A loop tyrosine, wedged against three residues of one binder helix, was the most distinctive feature of this site on the thioredoxin domain-containing protein 12-like from Psyllidae. The binder was a helical minibinder of 85 residues. All structures and outcomes here were computed by a prediction model, not measured.

Target sequence: MFYRNVLAAVCVLCVVSCQGDLSRGFGGHINWKSLDAGLQAAKTSGKPLMVLIHKSYCAACHELSPKFAASPEIAELAPKFEMVNISDDEEPQDPKYAPDGDYVPRILYFGPQGEPKSQVFNAKSPQVYRHYYYDVPSIVQAMKSALN

Starting binder: GEDERERYKRIVKMMEEILDEKEDTEETREFKRQLRELLEEAQRSGRFTRQQLDQLALLLFPFYHEHPEYMDEDAAELFEELMEQ

Backbone model:
């Protein structure tokens, strides 16, 4: 009985600590979630998901993150989504998270039940990299489109 | 195979020509630095992986989109080679 209570307290502390570190340079003012937590939150809130997939080795990801974090337009739009941050070994195997390949960064949009919003893509990127974004205006446009 | 080896050689040649020809500004120095790192990694392994080809394309797109004045024959050939995948 005593060891069960201690284990429960340790598990709660670990969960809280892990959740506080998900921004990875993409803006600590945004309430970033893991994929599983974001999917669950979207079902409850009815909000769409915005899923950001990046890698620690990715130069394009490092070029994007400070622009993303500094954008007041993204900050204003972010609360309308469940914002999901996926890095490195967290990337899921399900092909709906890599519809046109496993390049990084990718930004993907889903409805509240986890259904892909395939119509939301960056028109400025080539068809083989449709979910690649490198400037804030294109990201803002995609976020607005995903809300419709 | 021989087709993959020939593709590697074409990509390396086009990257080397880009590295030699671009003006020396802060933006082109950073672009060249990142391009040179990709080239060096591929040369150590003797091939370009799919991930490296993706990284190369994603380095080139924003640079040439924002700096179309630097688009030349070598850059255009490199894009064409990358998009065939």
């Amino acid at each position: 009985m005593f060891y069960r209570n201690v284990l429960a307290a340790v598990c709660v502390l670990c969960v809280v600590s892990c959740q506080g570190d998900l921004s990875r340079g993409f803006g600590g003012h945004i309430n970033w979630k893991s994929l599983d937590a974001g999917l669950q939150a979207a079902k409850t809130s009815g909000k769409p998901l915005m899923v950001l997939i990046h890698k620690s080795y990715c130069a394009a990801c490092h070029e994007l993150s400070p622009k993303f974090a500094a954008s007041p337009e993204i900050a204003e739009l972010a609360p309308k989504f469940e914002m999901v941050n996926i890095s490195d070994d967290e990337e899921p195997q399900d092909p709906k998270y890599a519809p046109d390949g496993d390049y990084v960064p990718r930004i993907l949009y889903f409805g509240p039940q986890g259904e892909p919003k395939s119509q939301v893509f960056n028109a400025k990127s080539p068809q083989v990299y449709r979910h690649y974004y490198y400037d804030v205006p294109s990201i803002v446009q995609a976020m607005k489109s995903a809300l419709n | 195979g021989e087709d993959e080896r020939e593709r590697y050689k074409r990509i390396v040649k086009m990257m080397e020509e880009i590295l030699d020809e671009k003006e020396d500004t802060e933006e082109t120095r950073e672009f060249k630095r990142q391009l040179r790192e990709l080239l060096e990694e591929a040369q150590r392994s003797g091939r370009f992986t799919r991930q490296q080809l993706d990284q190369l394309a994603l380095l080139l797109f924003p640079f040439y989109h924002e700096h179309p004045e630097y688009m030349d024959e070598d850059a255009a050939e490199l894009f064409e080679e990358l998009m065939e995948q």

That tyrosine was target Y129, and it met D54, A57 and L58 on binder helix 3. Further along the helix, F61, P62 and H65 covered target P126, Y132 and Y134, while M83 on helix 4 reached target P126 and V128. Binder E30 and D54 sat near like charges, target E63 and D102 respectively.

## Design 1: L58F, H65Y

Predicted binding was sharply reduced by L58F with H65Y. Binder L58 had nestled among target Y103, Y129 and Y132, with H65 against Y134, and the variant could not be placed reliably. Phenylalanine may be too bulky for that tyrosine cluster, though the pair does not isolate it.

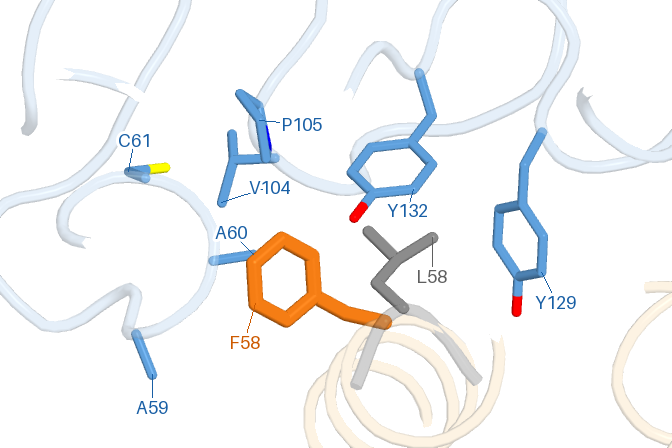
L58F laid onto the earlier pose near target V104, Y129 and Y132, with the old side chain gray, the new one orange and target residues blue. In every panel, a dashed line is a polar contact in that particular model; some don't hold up in repeat predictions, and the text doesn't count them.

## Design 2: E37R, D74E

With E37R and D74E, the binder ranked higher and became the working design. Binder E37 had made no lasting contact, whereas arginine, a long hydrogen-bond donor, reached the backbone of target Y57. Nearby, binder Q34 settled against target A59 and H62, although D54 lost its hold on target Y129. Position 74 stayed off the interface, making R37 the likelier contributor.

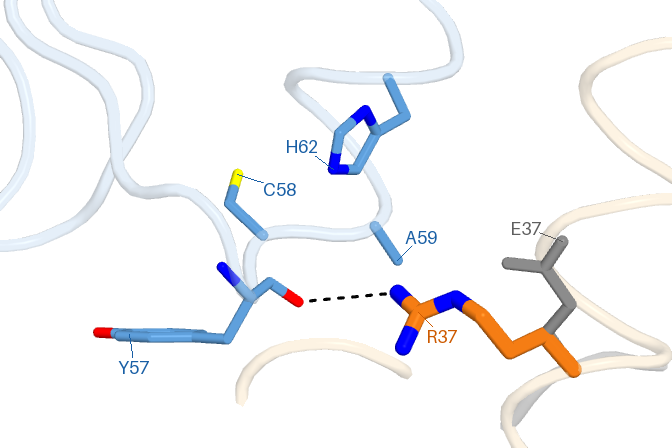
E37R near target Y57, A59 and H62, with the old binder laid onto the new pose.

## Design 3: F31R, R37F, F61N, P62V

The combination of F31R, R37F, F61N and P62V ranked far lower, and no dependable complex emerged. Binder F31 had rested on target E63, F61 on target S125, P126 and Y134, and P62 on that same tyrosine. Losing nonpolar surface at 31 and 61 could have hurt, as could removing the R37 hydrogen bond.

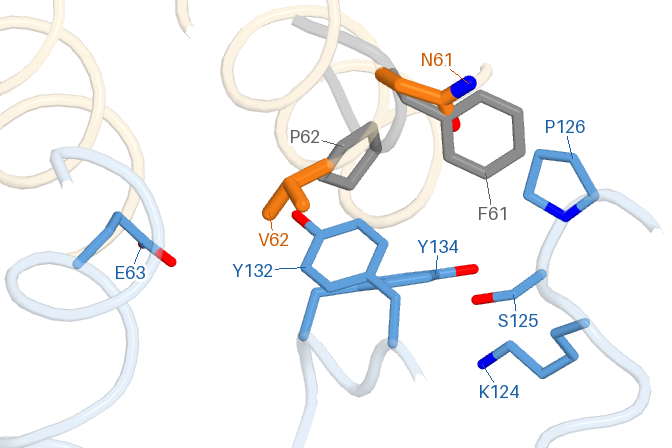
F61N and P62V laid onto the earlier pose, beside target P126, Y132 and Y134.

## Design 4: F31H, F61R

Substituting F31H and F61R greatly reduced predicted binding. Both binder phenylalanines again gave way to more polar residues, and the binding mode became uncertain. The surface around target P126 and Y134 consists largely of rings, which would plausibly offer little compensation for burying an arginine's charge.

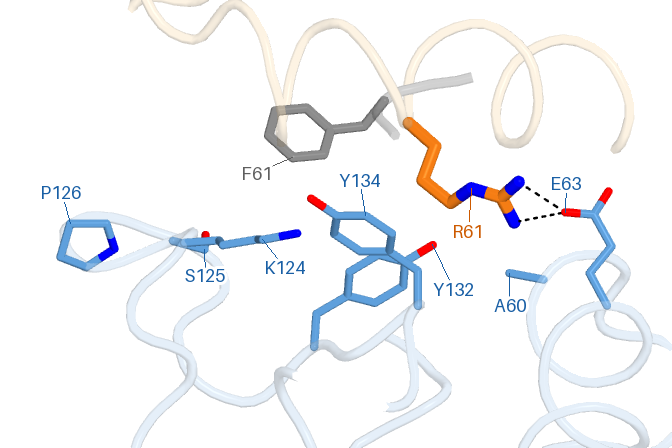
F61R with target S125, P126, Y132 and Y134.

## Design 5: F31R, Q55L, L58K, F61I

A binder carrying F31R, Q55L, L58K and F61I was predicted to bind far more weakly, and had no trustworthy placement. Binder Q55 had hydrogen-bonded to the backbone of target A59, which a leucine side chain cannot do. L58K put a charge where leucine had filled the target's tyrosine cluster. Either is a reasonable suspect among the four substitutions.

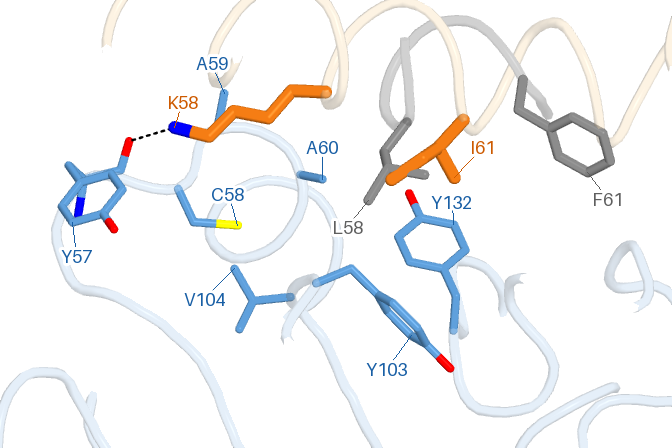
L58K and F61I with target Y57, A59, Y103 and Y132.

## Design 6: E30S, Q34Y

E30S and Q34Y left predicted binding essentially unchanged. Binder S30 traded the glutamate's packing for a hydrogen bond to target E63, and Y34 extended the glutamine's coverage of target A59 and H62 to E63. However, the bond from binder R37 to target Y57 disappeared, so gains and losses may have cancelled. Design 2 remained the working design.

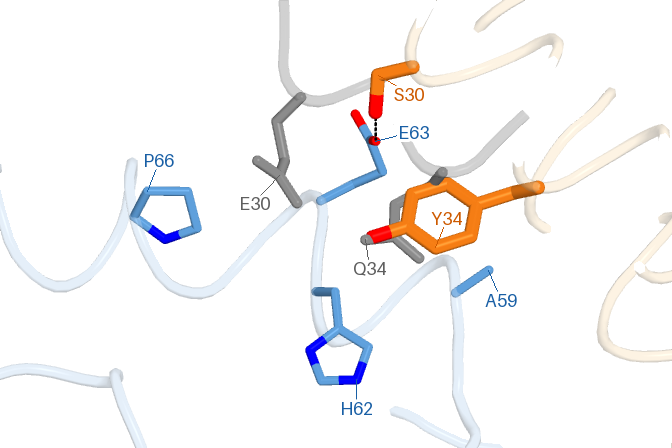
Q34Y and E30S facing target A59, H62, E63 and P66.

## Design 7: R37Q, F61I

Predicted binding improved with R37Q and F61I, and both were carried forward. Binder Q37 gave up the backbone bond to target Y57. I61 kept the phenylalanine's contacts with target P126 and Y134 but touched Y132 in place of S125. A compact, branched side chain may fit better between those rings, although the two substitutions were not separated.

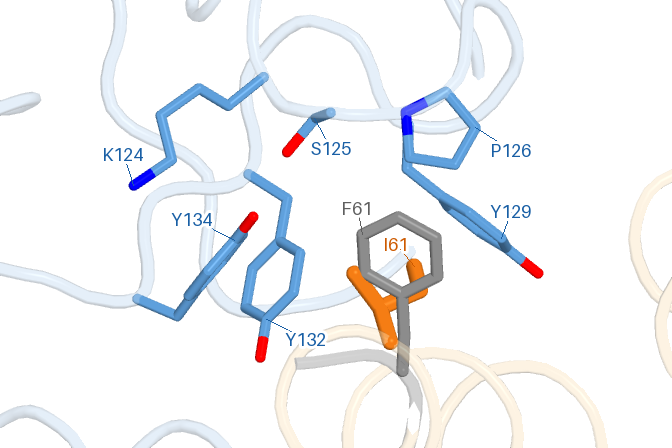
F61I among target S125, P126, Y132 and Y134.

## Design 8: E30Y, Q55Y

Two new tyrosines, E30Y and Q55Y, made the design rank far lower. The binder adopted a different pose: its residue 30 left target E63 for Y57 and V104, and its residue 55 left target Y57 for Y103, Y129 and Y132. Those had been the partners of binder L58, so the new contacts probably displaced a better arrangement.

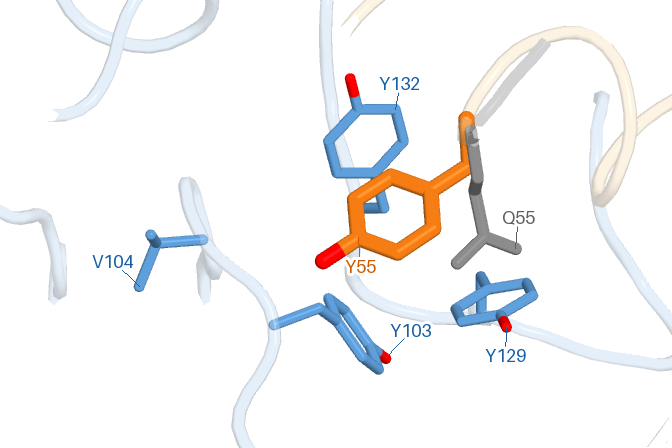
Q55Y near target Y103, Y129 and Y132, with the old binder laid onto the new pose.

## Design 9: I11V, Q34Y, I61F

Together, I11V, Q34Y and I61F reduced predicted binding. Binder position 11 lay away from the interface, and Y34 added a contact with target E63. F61 held target P126 and Y134 but lost Y132. That reversed a gain from design 7 and fits a preference for isoleucine here.

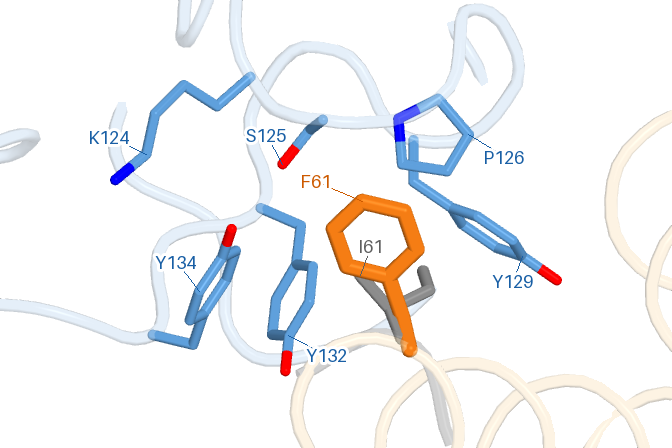
I61F beside target P126, Y129, Y132 and Y134.

## Design 10: E30Y, D54F, L58I, M83W

The set E30Y, D54F, L58I and M83W ranked far below the working design and yielded no convincing complex. Binder D54, L58 and M83 had all touched target Y129, with D54 hydrogen-bonding to it. Reshaping so much around one tyrosine may have outweighed any relief from removing the acids near target E63 and D102.

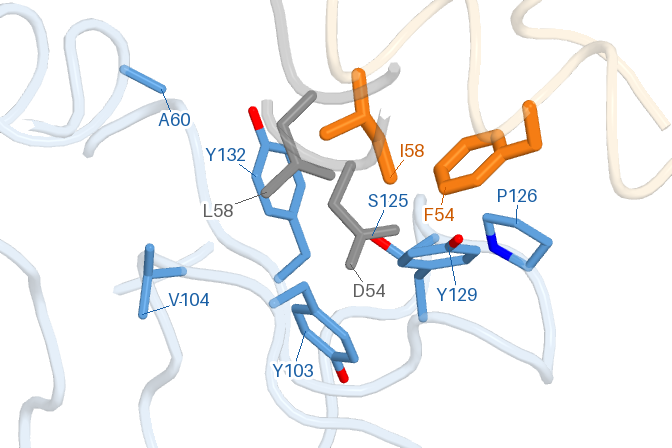
L58I and D54F with target Y103, Y129 and Y132.

## Design 11: Q37R, Q55D

No real change in predicted binding followed Q37R and Q55D. Binder R37 recovered its hydrogen bond to the backbone of target Y57, while the shorter D55 lost the glutamine's packing on that same residue. This looked like an even trade, and design 7 stayed in place.

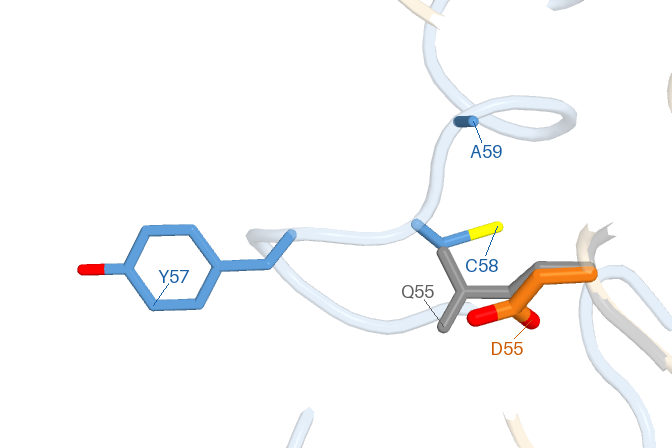
Q55D next to target Y57, C58 and A59.

## Design 12: Q55D, L56I, P62G

With Q55D, L56I and P62G, the binder was predicted to bind more tightly, and it became the working design. The substituted residues explained little directly: D55 only grazed target Y57, I56 had no stable contact, and G62 loosened the proline's contact with target Y134.

The gains lay further along helix 3, where binder H65 hydrogen-bonded to target D135 and binder E66 formed a salt bridge with target K67. Proline distorts helices, so its removal may have let this segment settle differently.

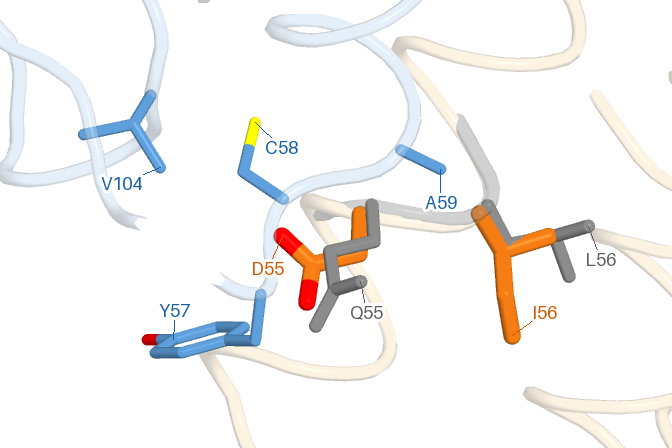
Q55D and L56I with target Y57, C58, A59 and V104.

## Design 13: Q34R, I61F

A large reduction in predicted binding came with Q34R and I61F, leaving no reliable pose to inspect. Binder I61 had been enclosed by target P126, Y129, Y132 and Y134, where a phenyl ring may have been crowded. Arginine also brought a long, charged side chain to where binder Q34 had met the small target A59.

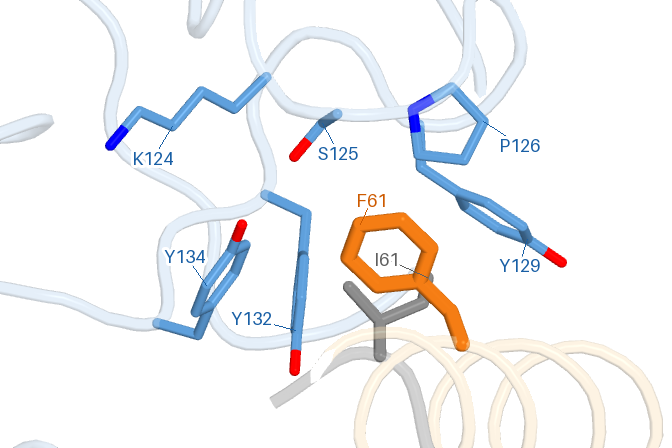
I61F set against target P126, Y129, Y132 and Y134.

## Design 14: D54N, L59K

D54N paired with L59K ranked much lower, and the binder's position became uncertain. Asparagine removed the like charge near target D102, but may have altered the hydrogen bond from binder D54 to target Y129. Binder L59 had only brushed target A59, so its contacts do not explain the drop, though lysine could be costly at a partly buried position.

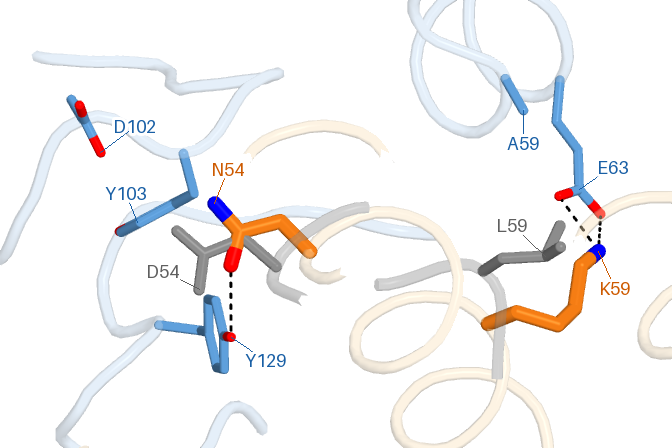
D54N and L59K near target A59, D102, Y103 and Y129.

## Design 15: Q34Y, A57I, I61F

Weaker binding was predicted for Q34Y, A57I and I61F. The pose shifted, and binder Y34 gained target H62. I57 still met only target Y129, as alanine had, while F61 lost that tyrosine. Enlarging two residues a helical turn apart may have pushed helix 3 out of its seat.

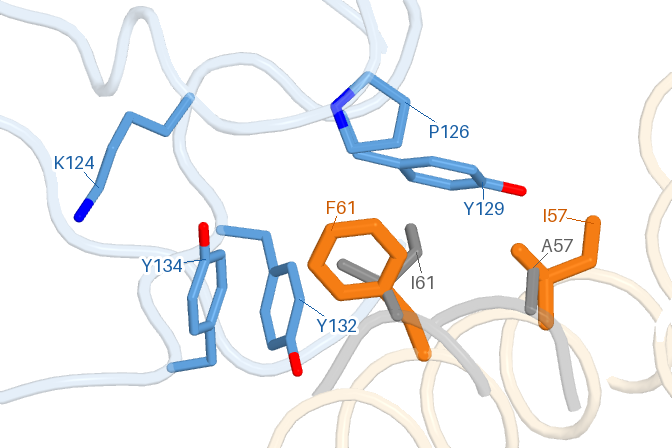
I61F and A57I facing target P126, Y129, Y132 and Y134.

## Design 16: E30Q, H65R, E66N, F79H

Predicted binding was heavily reduced after E30Q, H65R, E66N and F79H, and no pose could be trusted. The substitutions replaced the binder's partners for target D135 and K67, which may have loosened that end of helix 3. Binder F79 had scarcely reached target P126 but might have supported the fold. Neutralizing binder E30 did not rescue the set.

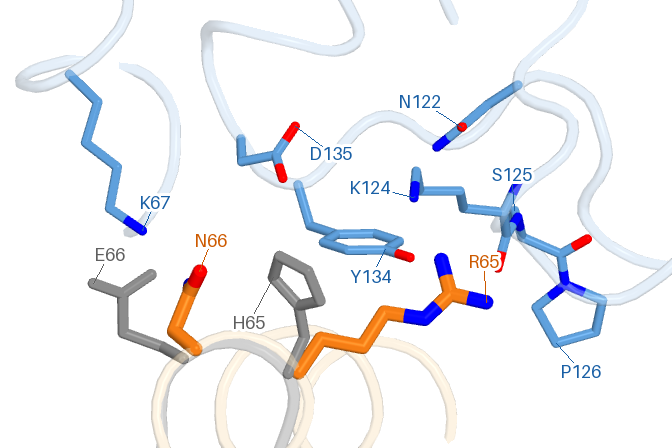
H65R and E66N laid onto the earlier pose, near target K67, Y134 and D135.

## Design 17: Q34Y, Q51L, H65Y, E66Q

The design with Q34Y, Q51L, H65Y and E66Q ranked higher and was kept. Binder Y34 spread from target A59 onto H62 and E63, while L51 remained peripheral. Binder Y65 lay against target P126 and Y134, and Q66 also leaned on that tyrosine, replacing the polar links to target D135 and K67.

Elsewhere, binder R50 formed a salt bridge with target D102, and binder L38 and D55 met target A59 and C58 respectively. Broader packing plausibly repaid the lost bonds, but no single substitution can take the credit.

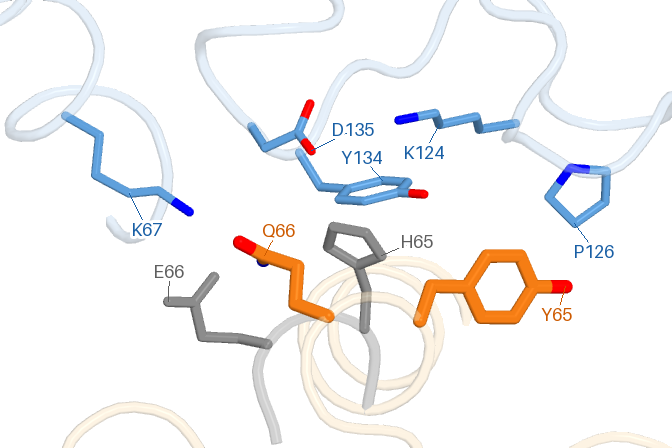
H65Y and E66Q with target K67, P126, Y134 and D135.

## What the predictions favor

Design 17 was the best overall and ranked far above the start, with a confidently modelled interface. It carried Q34Y, E37Q, Q51L, Q55D, L56I, F61I, P62G, H65Y, E66Q and D74E.

Final binder: GEDERERYKRIVKMMEEILDEKEDTEETREFKRYLRQLLEEAQRSGRFTRLQLDDIALLLIGFYYQHPEYMDEEAAELFEELMEQ

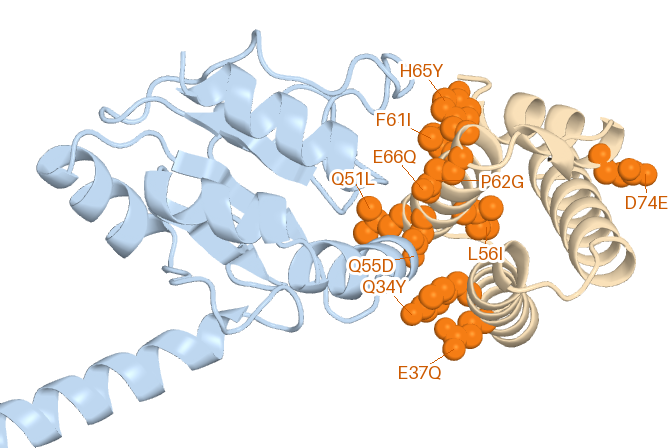
The whole final complex, with the target pale blue, the binder pale orange and side chains that differ from the start as orange spheres.

The predictions favor a helix that lays medium-sized aliphatic side chains into the target's tyrosine-rich loops. Binder L58 sat among target Y103, Y129 and Y132, and I61 bridged target P126, Y129, Y132 and Y134. A small A57, a hydrogen-bonding D54 and a flexible M83 completed the binder's grip on target Y129.

Around that core, the best model used binder D55 to hydrogen-bond with the backbone of target A59 and A60, R50 to pair with target D102, and tyrosines at 34 and 65 to cover the edges. Both tyrosines also appeared in lower-ranked designs, so their value probably depends on their neighbors.

Because substitutions always came in groups, the cautions are inferences. The predictions argue against replacing binder L58 or D54, putting aromatic or polar residues at 61, making 31 polar, adding bulk at 55 or 57, and placing lysine in the nonpolar middle of helix 3.